The target is a redoxin domain-containing protein from Dokdonella sp., possibly a single domain of the full protein. Its site combines a proline-rich helical patch with neighboring loops, offering nonpolar surface and backbone groups that can form hydrogen bonds.

Target sequence: MNAERSLNVGKVLSDGIKVHDRSGKTVDLHEAVKGPLTLLKFNPGCPPCVTVFKYLQAHVSQYTSTQGATLAVLVVESKDASDYVGEGAPATYTTPGKLEGSVLAGEITPSVFFFDKDLRLIERRAGLTTPESMLRYPQSP

The starting design is an 88-residue minibinder: MKKSYDKLYRRIKAEGTLKGIARYILRFLRSAFRNSKDEQFKSFVILMAHAVKTAKSAEEAMDIIKKYFDWFDKNYPDEFKRQIERFL

The two are predicted to dock like this:
Amino acid sequence: MNAERSLNVGKVLSDGIKVHDRSGKTVDLHEAVKGPLTLLKFNPGCPPCVTVFKYLQAHVSQYTSTQGATLAVLVVESKDASDYVGEGAPATYTTPGKLEGSVLAGEITPSVFFFDKDLRLIERRAGLTTPESMLRYPQSP
Amino acid sequence: MKKSYDKLYRRIKAEGTLKGIARYILRFLRSAFRNSKDEQFKSFVILMAHAVKTAKSAEEAMDIIKKYFDWFDKNYPDEFKRQIERFL
């Protein structure tokens, strides 16, 4: 079972998480993204991550209108987003670290983080069975 | 150096066509999903099935299979081996 499913739920994606955008510029992730947000976190050399990413690319043009959230991708343990840019690519960020002290902490990849309009973490997923299920923005109970 | 998956990989490749390759690997993945007790492994089996279904050629399908097999061999070596042995 996913031991990380409740990790940091309720915490805000605070300022101070420095990442690189696709041009290599250092940005603060909090300032670069907007809630409601779906954030896919993964590492290089991860075929399951590629599978989810390709599904996301194929659906990025419809995602916000159907799910009500923006999409972003964070590649951890990476200095370069070059493999993840191109046609249909969502906003992509990289960091050489693992962000262990942040709201994005966790060992399981791919992981998807769902933030509300105030960038508060409302749900995280890893180990769901389909890319569509992993990326479906949470609906109000 | 032989990998634990080498025999299965060669049998799948021997199908030759995209249709044959996909049918064979999906049969393996269905067996692995049904019989494994490792829920995290099972979720990745489902992702692999989705990936294989996107392939447009035999070459592309085999590339997906090789990358996933290498990944399972590294990250789930015991469970992947167990499922291969059960299936073969």

Every structure and outcome here comes from computational prediction, and none has been measured in an experiment.

At the start, the binder's helix 3 lays Q40, S43, F44, I46, L47, H50 and A51 across the site, while Y68 and W71 of helix 4 meet the target's P47 and P48. Each design adds one or more swaps to the baseline, the best design so far, and is compared with it.

## Design 1: A51G

What does A51G do to affinity for the target?

It raises the predicted affinity. The binder's A51, in helix 3, rests against the target's T51, whereas glycine only grazes it. Losing a contact seems an odd way to gain, but removing the methyl group may let the helix settle more comfortably. A51G joins the baseline.

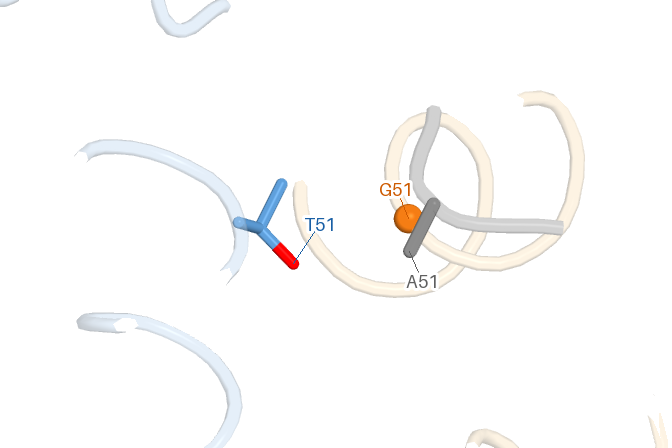
A51G beside the target's T51, with the old side chain in gray, the new one in orange and target residues in blue. The close-ups each come from a single predicted structure, whose polar contacts are dashed; only those that persist from model to model count as bonds in the text.

## Design 2: K67M

Suppose K67M is introduced. What happens to binding?

Predicted binding decreases. In helix 4, the binder's K67 lies against the target's P47, and methionine hardly reaches that ring. Lysine's long hydrocarbon stem may be useful packing, and a new contact between the binder's F44 and the target's T109 apparently does not compensate. K67 stays.

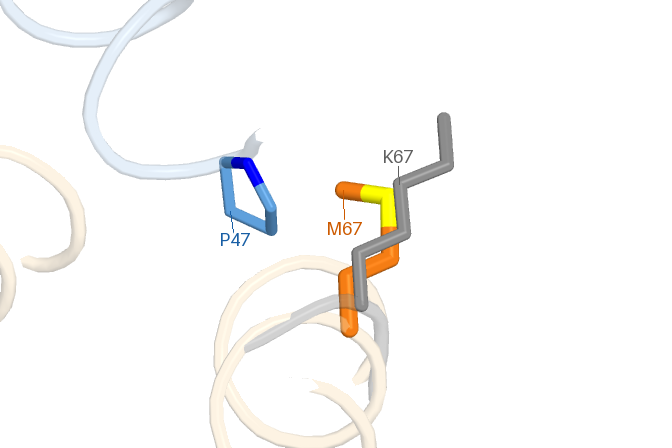
K67M with the target's P47.

## Design 3: E39K+E60L

Is E39K+E60L likely to strengthen binding?

No, it is predicted to be about neutral. Lysine at binder position 39, in helix 3, leans on the target's M1, which glutamate only brushes. Leucine at 60, in helix 4, gives up a salt bridge to the target's K54, while the binder's I46 picks up the target's T130. These changes may cancel or may each matter little. Neither swap is kept.

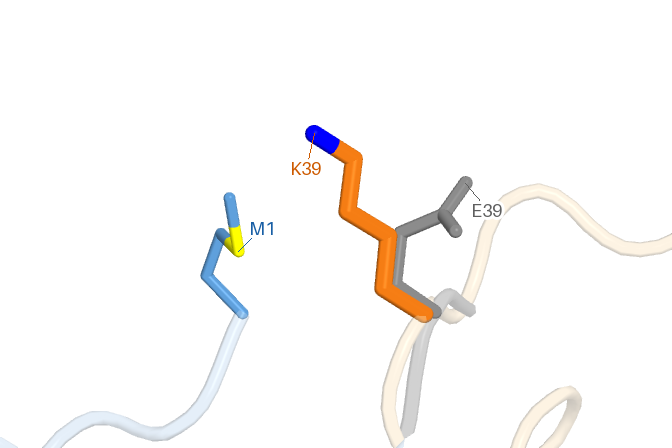
E39K with the target's M1.

## Design 4: H50Y

After H50Y, does the binder hold the target more or less tightly?

Apparently neither; modelled binding looks unchanged. The binder's H50, in helix 3, covers the target's T130 and P131. Tyrosine keeps P131 but trades T130 for the target's T51 and Y55. Either ring seems adequate against the proline, and H50 remains.

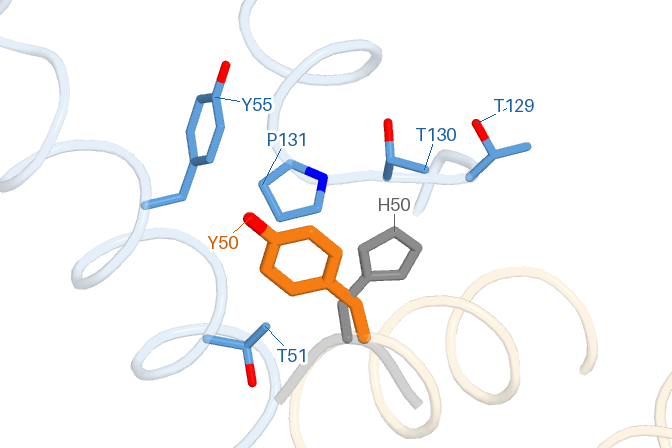
H50Y with the target's T51, Y55, T130 and P131.

## Design 5: S43W+F44Y

If S43W+F44Y were made, would you call the result a stronger or weaker binder?

Stronger, by prediction. In helix 3, the binder's S43 touches the target's G127 and L128 and hydrogen-bonds to the G127 backbone. Tryptophan spreads across the target's I108, T109, P110, A126, G127, L128 and M134, and bonds to the T129 backbone instead.

Next door, the binder's Y44 keeps phenylalanine's contact with the target's P48, and its hydroxyl allows a hydrogen bond to the target's T109 backbone. Both changes plausibly suit this mix of nonpolar surface and exposed backbone, but their shares cannot be separated. Both enter the baseline.

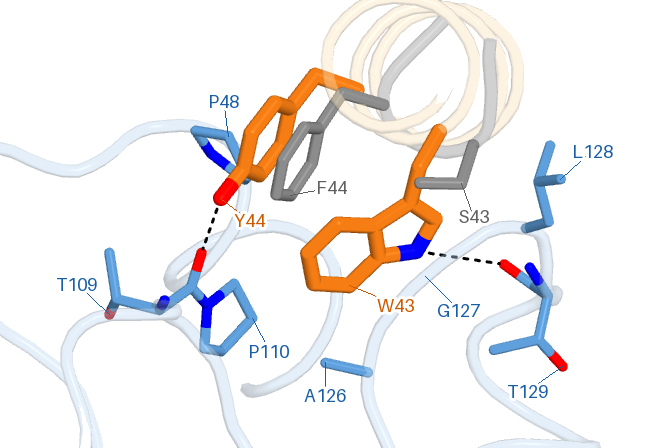
S43W+F44Y with the target's P48, T109, P110 and A126 through T129.

## Design 6: L47D

Should we expect L47D to leave binding intact, or change it?

Expect a large change for the worse. The binder's L47, in helix 3, nestles among the target's P48, V52 and P131. With aspartate, the model finds no reliable bound arrangement. A likely reason is the cost of burying a charge among nonpolar side chains. L47 stays.

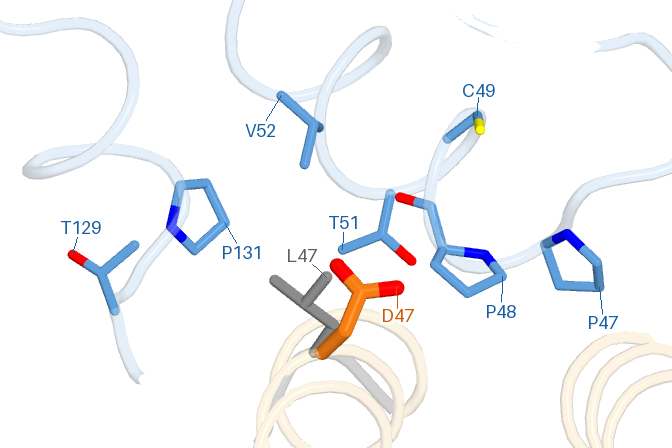
L47D laid onto the earlier design's pose, with the target's P48, V52 and P131.

## Design 7: Y68F+W71N

What does Y68F+W71N do to affinity?

It lowers predicted affinity sharply, leaving the binder's placement uncertain. In the baseline, the binder's Y68 and W71 both cover the target's P47 and P48, and Y68 hydrogen-bonds to the target's P47 backbone and T51. Phenylalanine lacks the hydroxyl for those bonds, and asparagine lacks a ring to lay against the prolines. Either loss could be responsible, and both swaps are dropped.

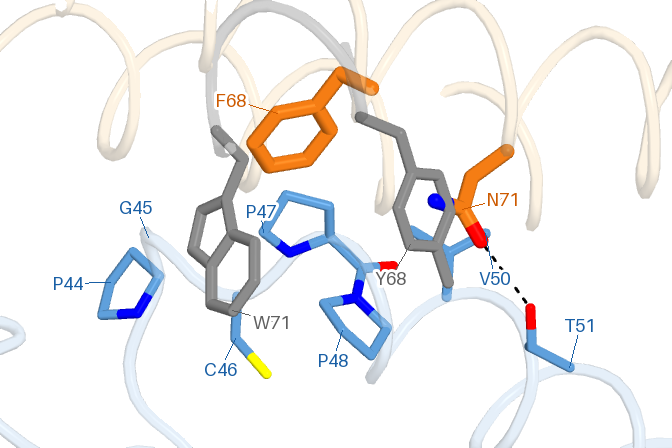
Y68F+W71N with the target's C46, P47, P48 and T51.

## Design 8: W43G+I46E

Suppose W43G+I46E is introduced. What happens to binding?

Predicted binding stays about level. Glycine at binder position 43 surrenders tryptophan's broad packing and hydrogen bond, merely skimming the target's G127 and L128. At 46, isoleucine grazes the target's T129 and glutamate grazes L128 through T130. The binder's H50 also loses the target's T130.

The contacts do not explain why so much loss costs so little. The result hints that Y44 matters more than W43, though I46E could be compensating. The baseline stands.

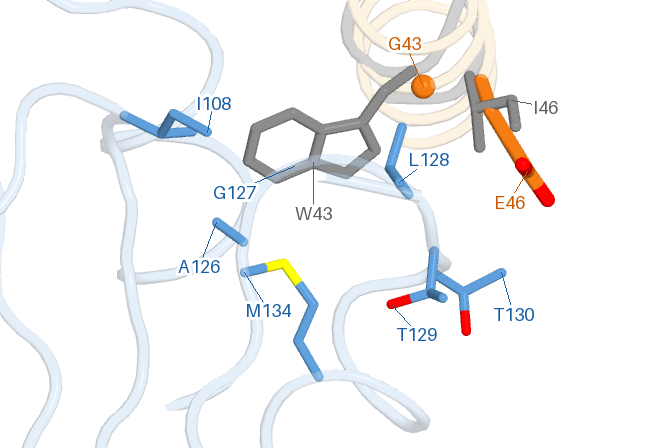
W43G+I46E with the target's I108, A126 through T130 and M134.

## Design 9: L47K+Y68W

Is L47K+Y68W likely to strengthen binding?

No, it is predicted to weaken it greatly, and no dependable complex emerges. Lysine brings a charge where the binder's L47 meets the target's P48, V52 and P131. Tryptophan is bulkier than the binder's Y68 and lacks its hydroxyl for bonding to the target's P47 backbone and T51. The blame cannot be divided, and neither swap is kept.

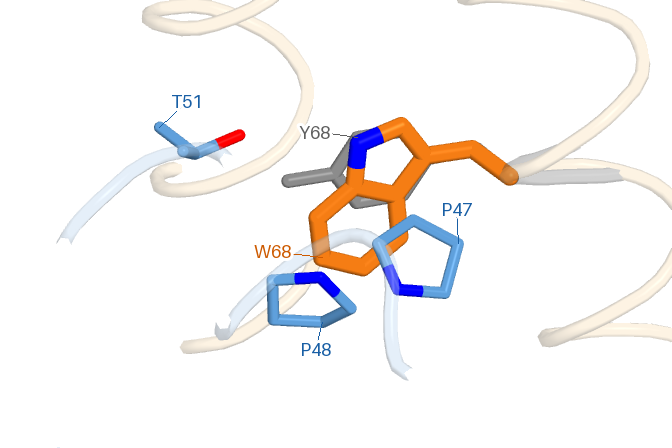
Y68W laid onto the earlier design's pose, with the target's P47, P48 and T51.

## Design 10: L47T+W71Y

After L47T+W71Y, does the binder hold the target more or less tightly?

Much less tightly, the model suggests. Threonine at binder position 47 touches the target's P48 and T51 but loses V52 and P131. Tyrosine at 71 keeps the target's P47 and P48 and adds C46. The lost nonpolar packing is the natural suspect, although this pair alone cannot establish that. The baseline is unchanged.

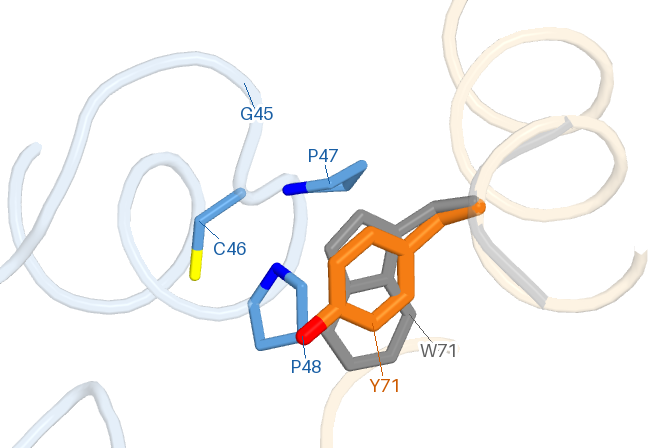
W71Y with the target's G45, C46, P47 and P48.

## Design 11: E60V

If E60V were made, would the binder be stronger or weaker?

Neither; predicted binding is comparable. In this baseline the binder's E60 only brushes the target's K54, and valine has no lasting target contact. The binder's W43 gains packing on the target's T129, to no evident benefit. Position 60 looks peripheral, and E60 stays.

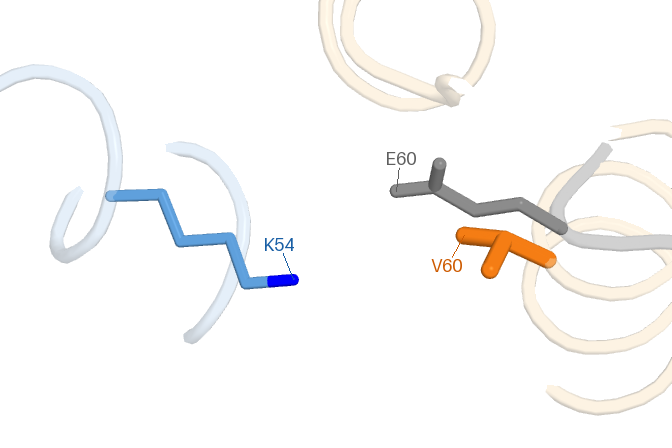
E60V with the target's K54.

## Design 12: F33Y+H50Y

Should we expect F33Y+H50Y to leave binding intact, or change it?

Expect it to remain about intact. Binder position 33, in helix 2, stays clear of the target with either ring. Tyrosine at 50 this time covers the same target residues as histidine, T130 and P131, and the binder's W43 adds packing on the target's T129. The interface changes little, and neither swap is carried forward.

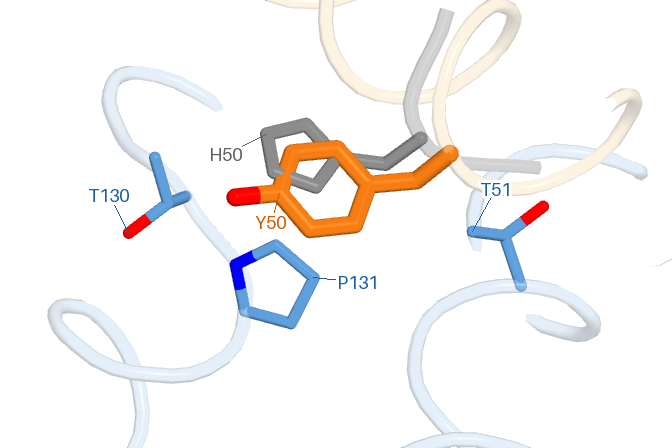
H50Y with the target's T51, T130 and P131.

## Design 13: E39L+L47I

What does E39L+L47I do to affinity?

It leaves predicted affinity about the same. Leucine at binder position 39 grazes the target's L128, as glutamate does, and also M1. Isoleucine at 47 keeps the target's P48 and P131 while exchanging V52 for T51. Unlike aspartate, lysine or threonine, it preserves leucine's size and nonpolar character, which probably explains the tolerance. The baseline stands.

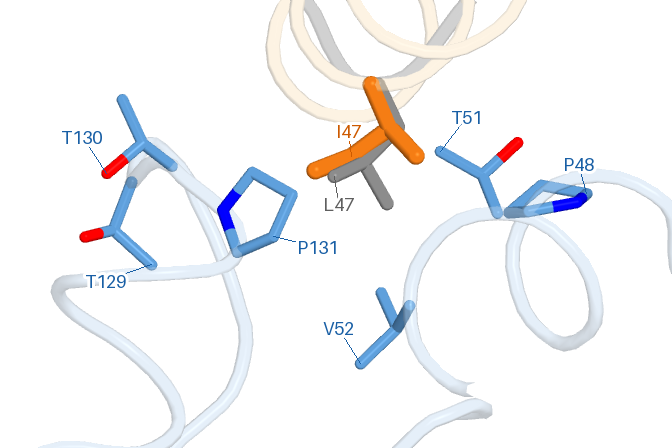
L47I with the target's P48, T51, V52 and P131.

## Design 14: G51Y

Suppose G51Y is introduced. What happens to binding?

Predicted binding falls steeply. Where the binder's G51 hardly meets the target's T51, tyrosine presses on the target's V50, T51 and K54, and the binder's L47 also picks up that threonine. Despite the added contacts, the large ring probably crowds a spot where the helix needs to lie close. G51 stays.

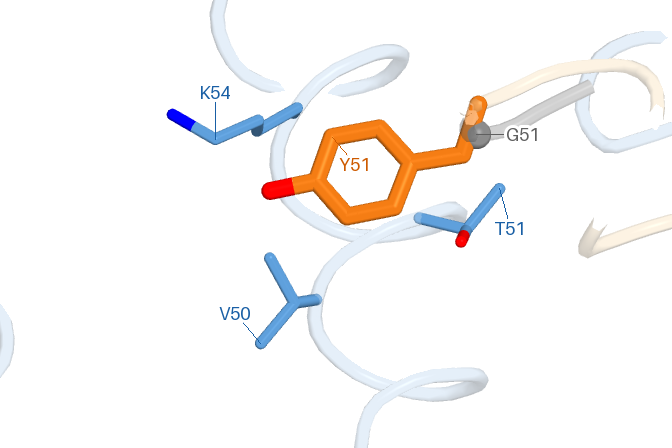
G51Y with the target's V50, T51 and K54.

## Design 15: G51N

Is G51N likely to strengthen binding?

No, the model says it weakens it, though less than tyrosine does. Asparagine at binder position 51 turns glycine's faint touch into packing and a hydrogen bond with the target's T51. Yet alanine, asparagine and tyrosine all fare worse than glycine, suggesting that room matters more here than an extra bond. G51 remains.

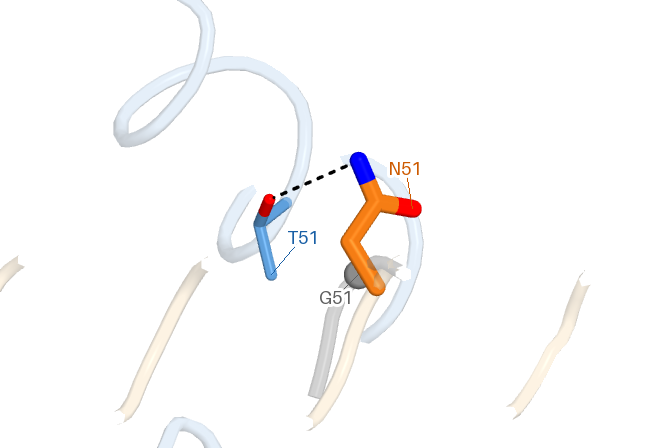
G51N with the target's T51.

## Design 16: I46F

After I46F, does the binder hold the target more or less tightly?

Apparently neither; computed binding barely moves. The binder's I46 skims the target's T129, while phenylalanine rests on both T129 and T130. However, the binder's H50 loses its hold on T130, so the new ring may simply take over a neighbor's job. I46 stays.

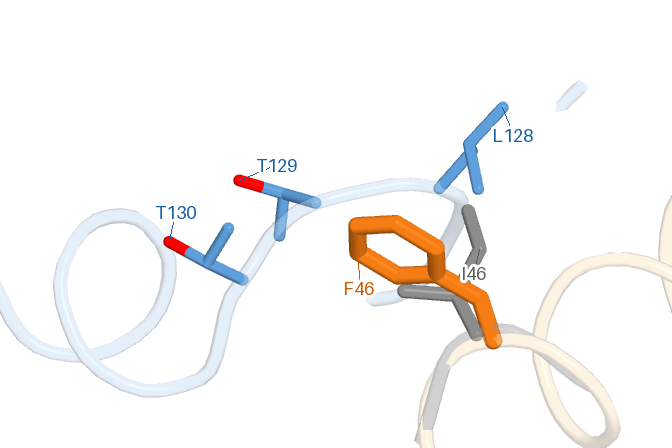
I46F with the target's L128, T129 and T130.

## Design 17: W71Y

If W71Y were made alone, would the binder be stronger or weaker?

Stronger, according to the prediction. Tyrosine at binder position 71 keeps tryptophan's contacts with the target's P47 and P48 and also reaches C46. The slimmer ring may fit this turn of the target better while still giving the prolines an aromatic face. This also points to L47T as the cause of the drop in design 10. W71Y joins the baseline.

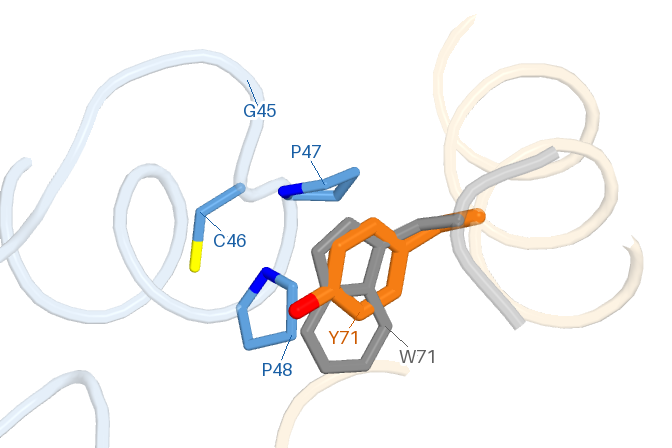
W71Y with the target's G45, C46, P47 and P48.

## Design 18: Y71V

Should we expect Y71V to leave binding intact, or change it?

Expect it to become far worse. The binder's Y71 covers the target's C46, P47 and P48, but with valine the model cannot place the binder with confidence. Valine is nonpolar yet short and branched, so this position seems to need the reach and flat face of a ring. Y71 stays.

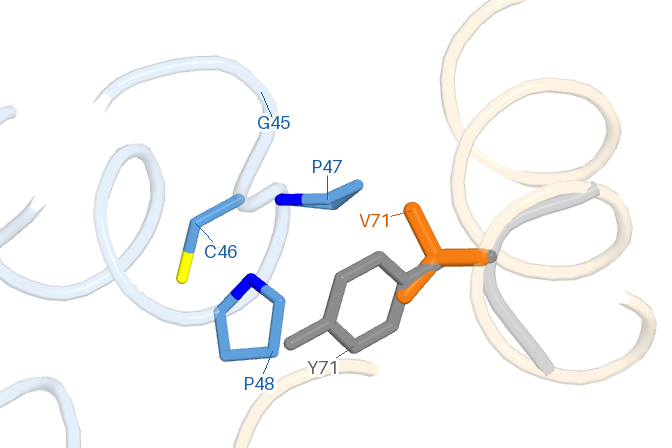
Y71V laid onto the earlier design's pose, with the target's C46, P47 and P48.

## Design 19: E39I

What does E39I do to affinity?

It leaves predicted affinity essentially unchanged. At binder position 39, glutamate brushes the target's L128, and isoleucine brushes both L128 and M1. The binder's W43 gains a hydrogen bond to the target's G127 backbone without apparent benefit. As with lysine and leucine, this position seems too marginal to matter much. E39 stays.

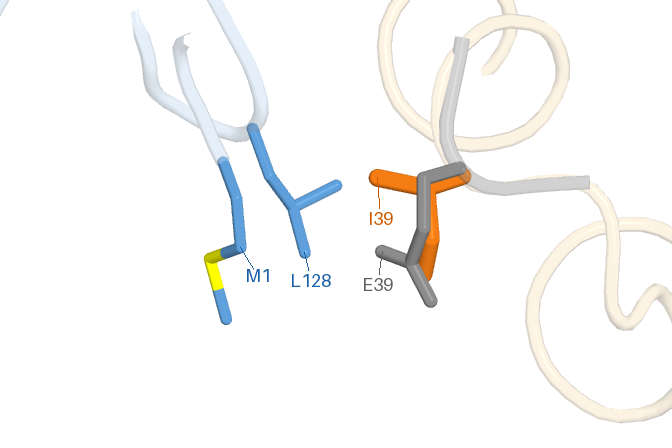
E39I with the target's M1 and L128.

## What this target wants

The best design overall is design 17, which carries S43W+F44Y+A51G+W71Y. It is predicted to bind far better than the starting design, with a confidently modelled interface.

Final sequence: MKKSYDKLYRRIKAEGTLKGIARYILRFLRSAFRNSKDEQFKWYVILMAHGVKTAKSAEEAMDIIKKYFDYFDKNYPDEFKRQIERFL

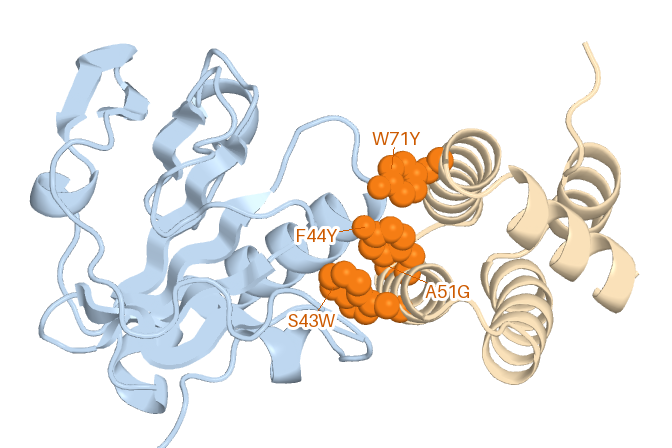
The whole final complex, with the target in pale blue, the binder in pale orange and side chains that differ from the start as orange spheres.

The predictions favor aromatic rings around the target's P47 and P48. At binder position 71, tyrosine does better than tryptophan and far better than valine. The binder's Y68 adds hydrogen bonds to the target's P47 backbone and T51 and looks worth keeping, although it is only ever replaced alongside another swap. Beside it, lysine at 67 is preferred to methionine.

In helix 3, the predictions favor a nonpolar residue of leucine's size at 47, facing the target's P48, V52 and P131, and glycine at 51, opposite the target's T51. The binder's W43 and Y44 help as a pair, with hydrogen bonds to the target's loop backbone, though tryptophan's broad footprint may be dispensable. Histidine or tyrosine serves at binder position 50, and positions 33, 39, 46 and 60 tolerate the swaps tried.

The changes to avoid, by these predictions, are a charged or small polar residue at binder position 47, added bulk at 51 and loss of the ring at 71.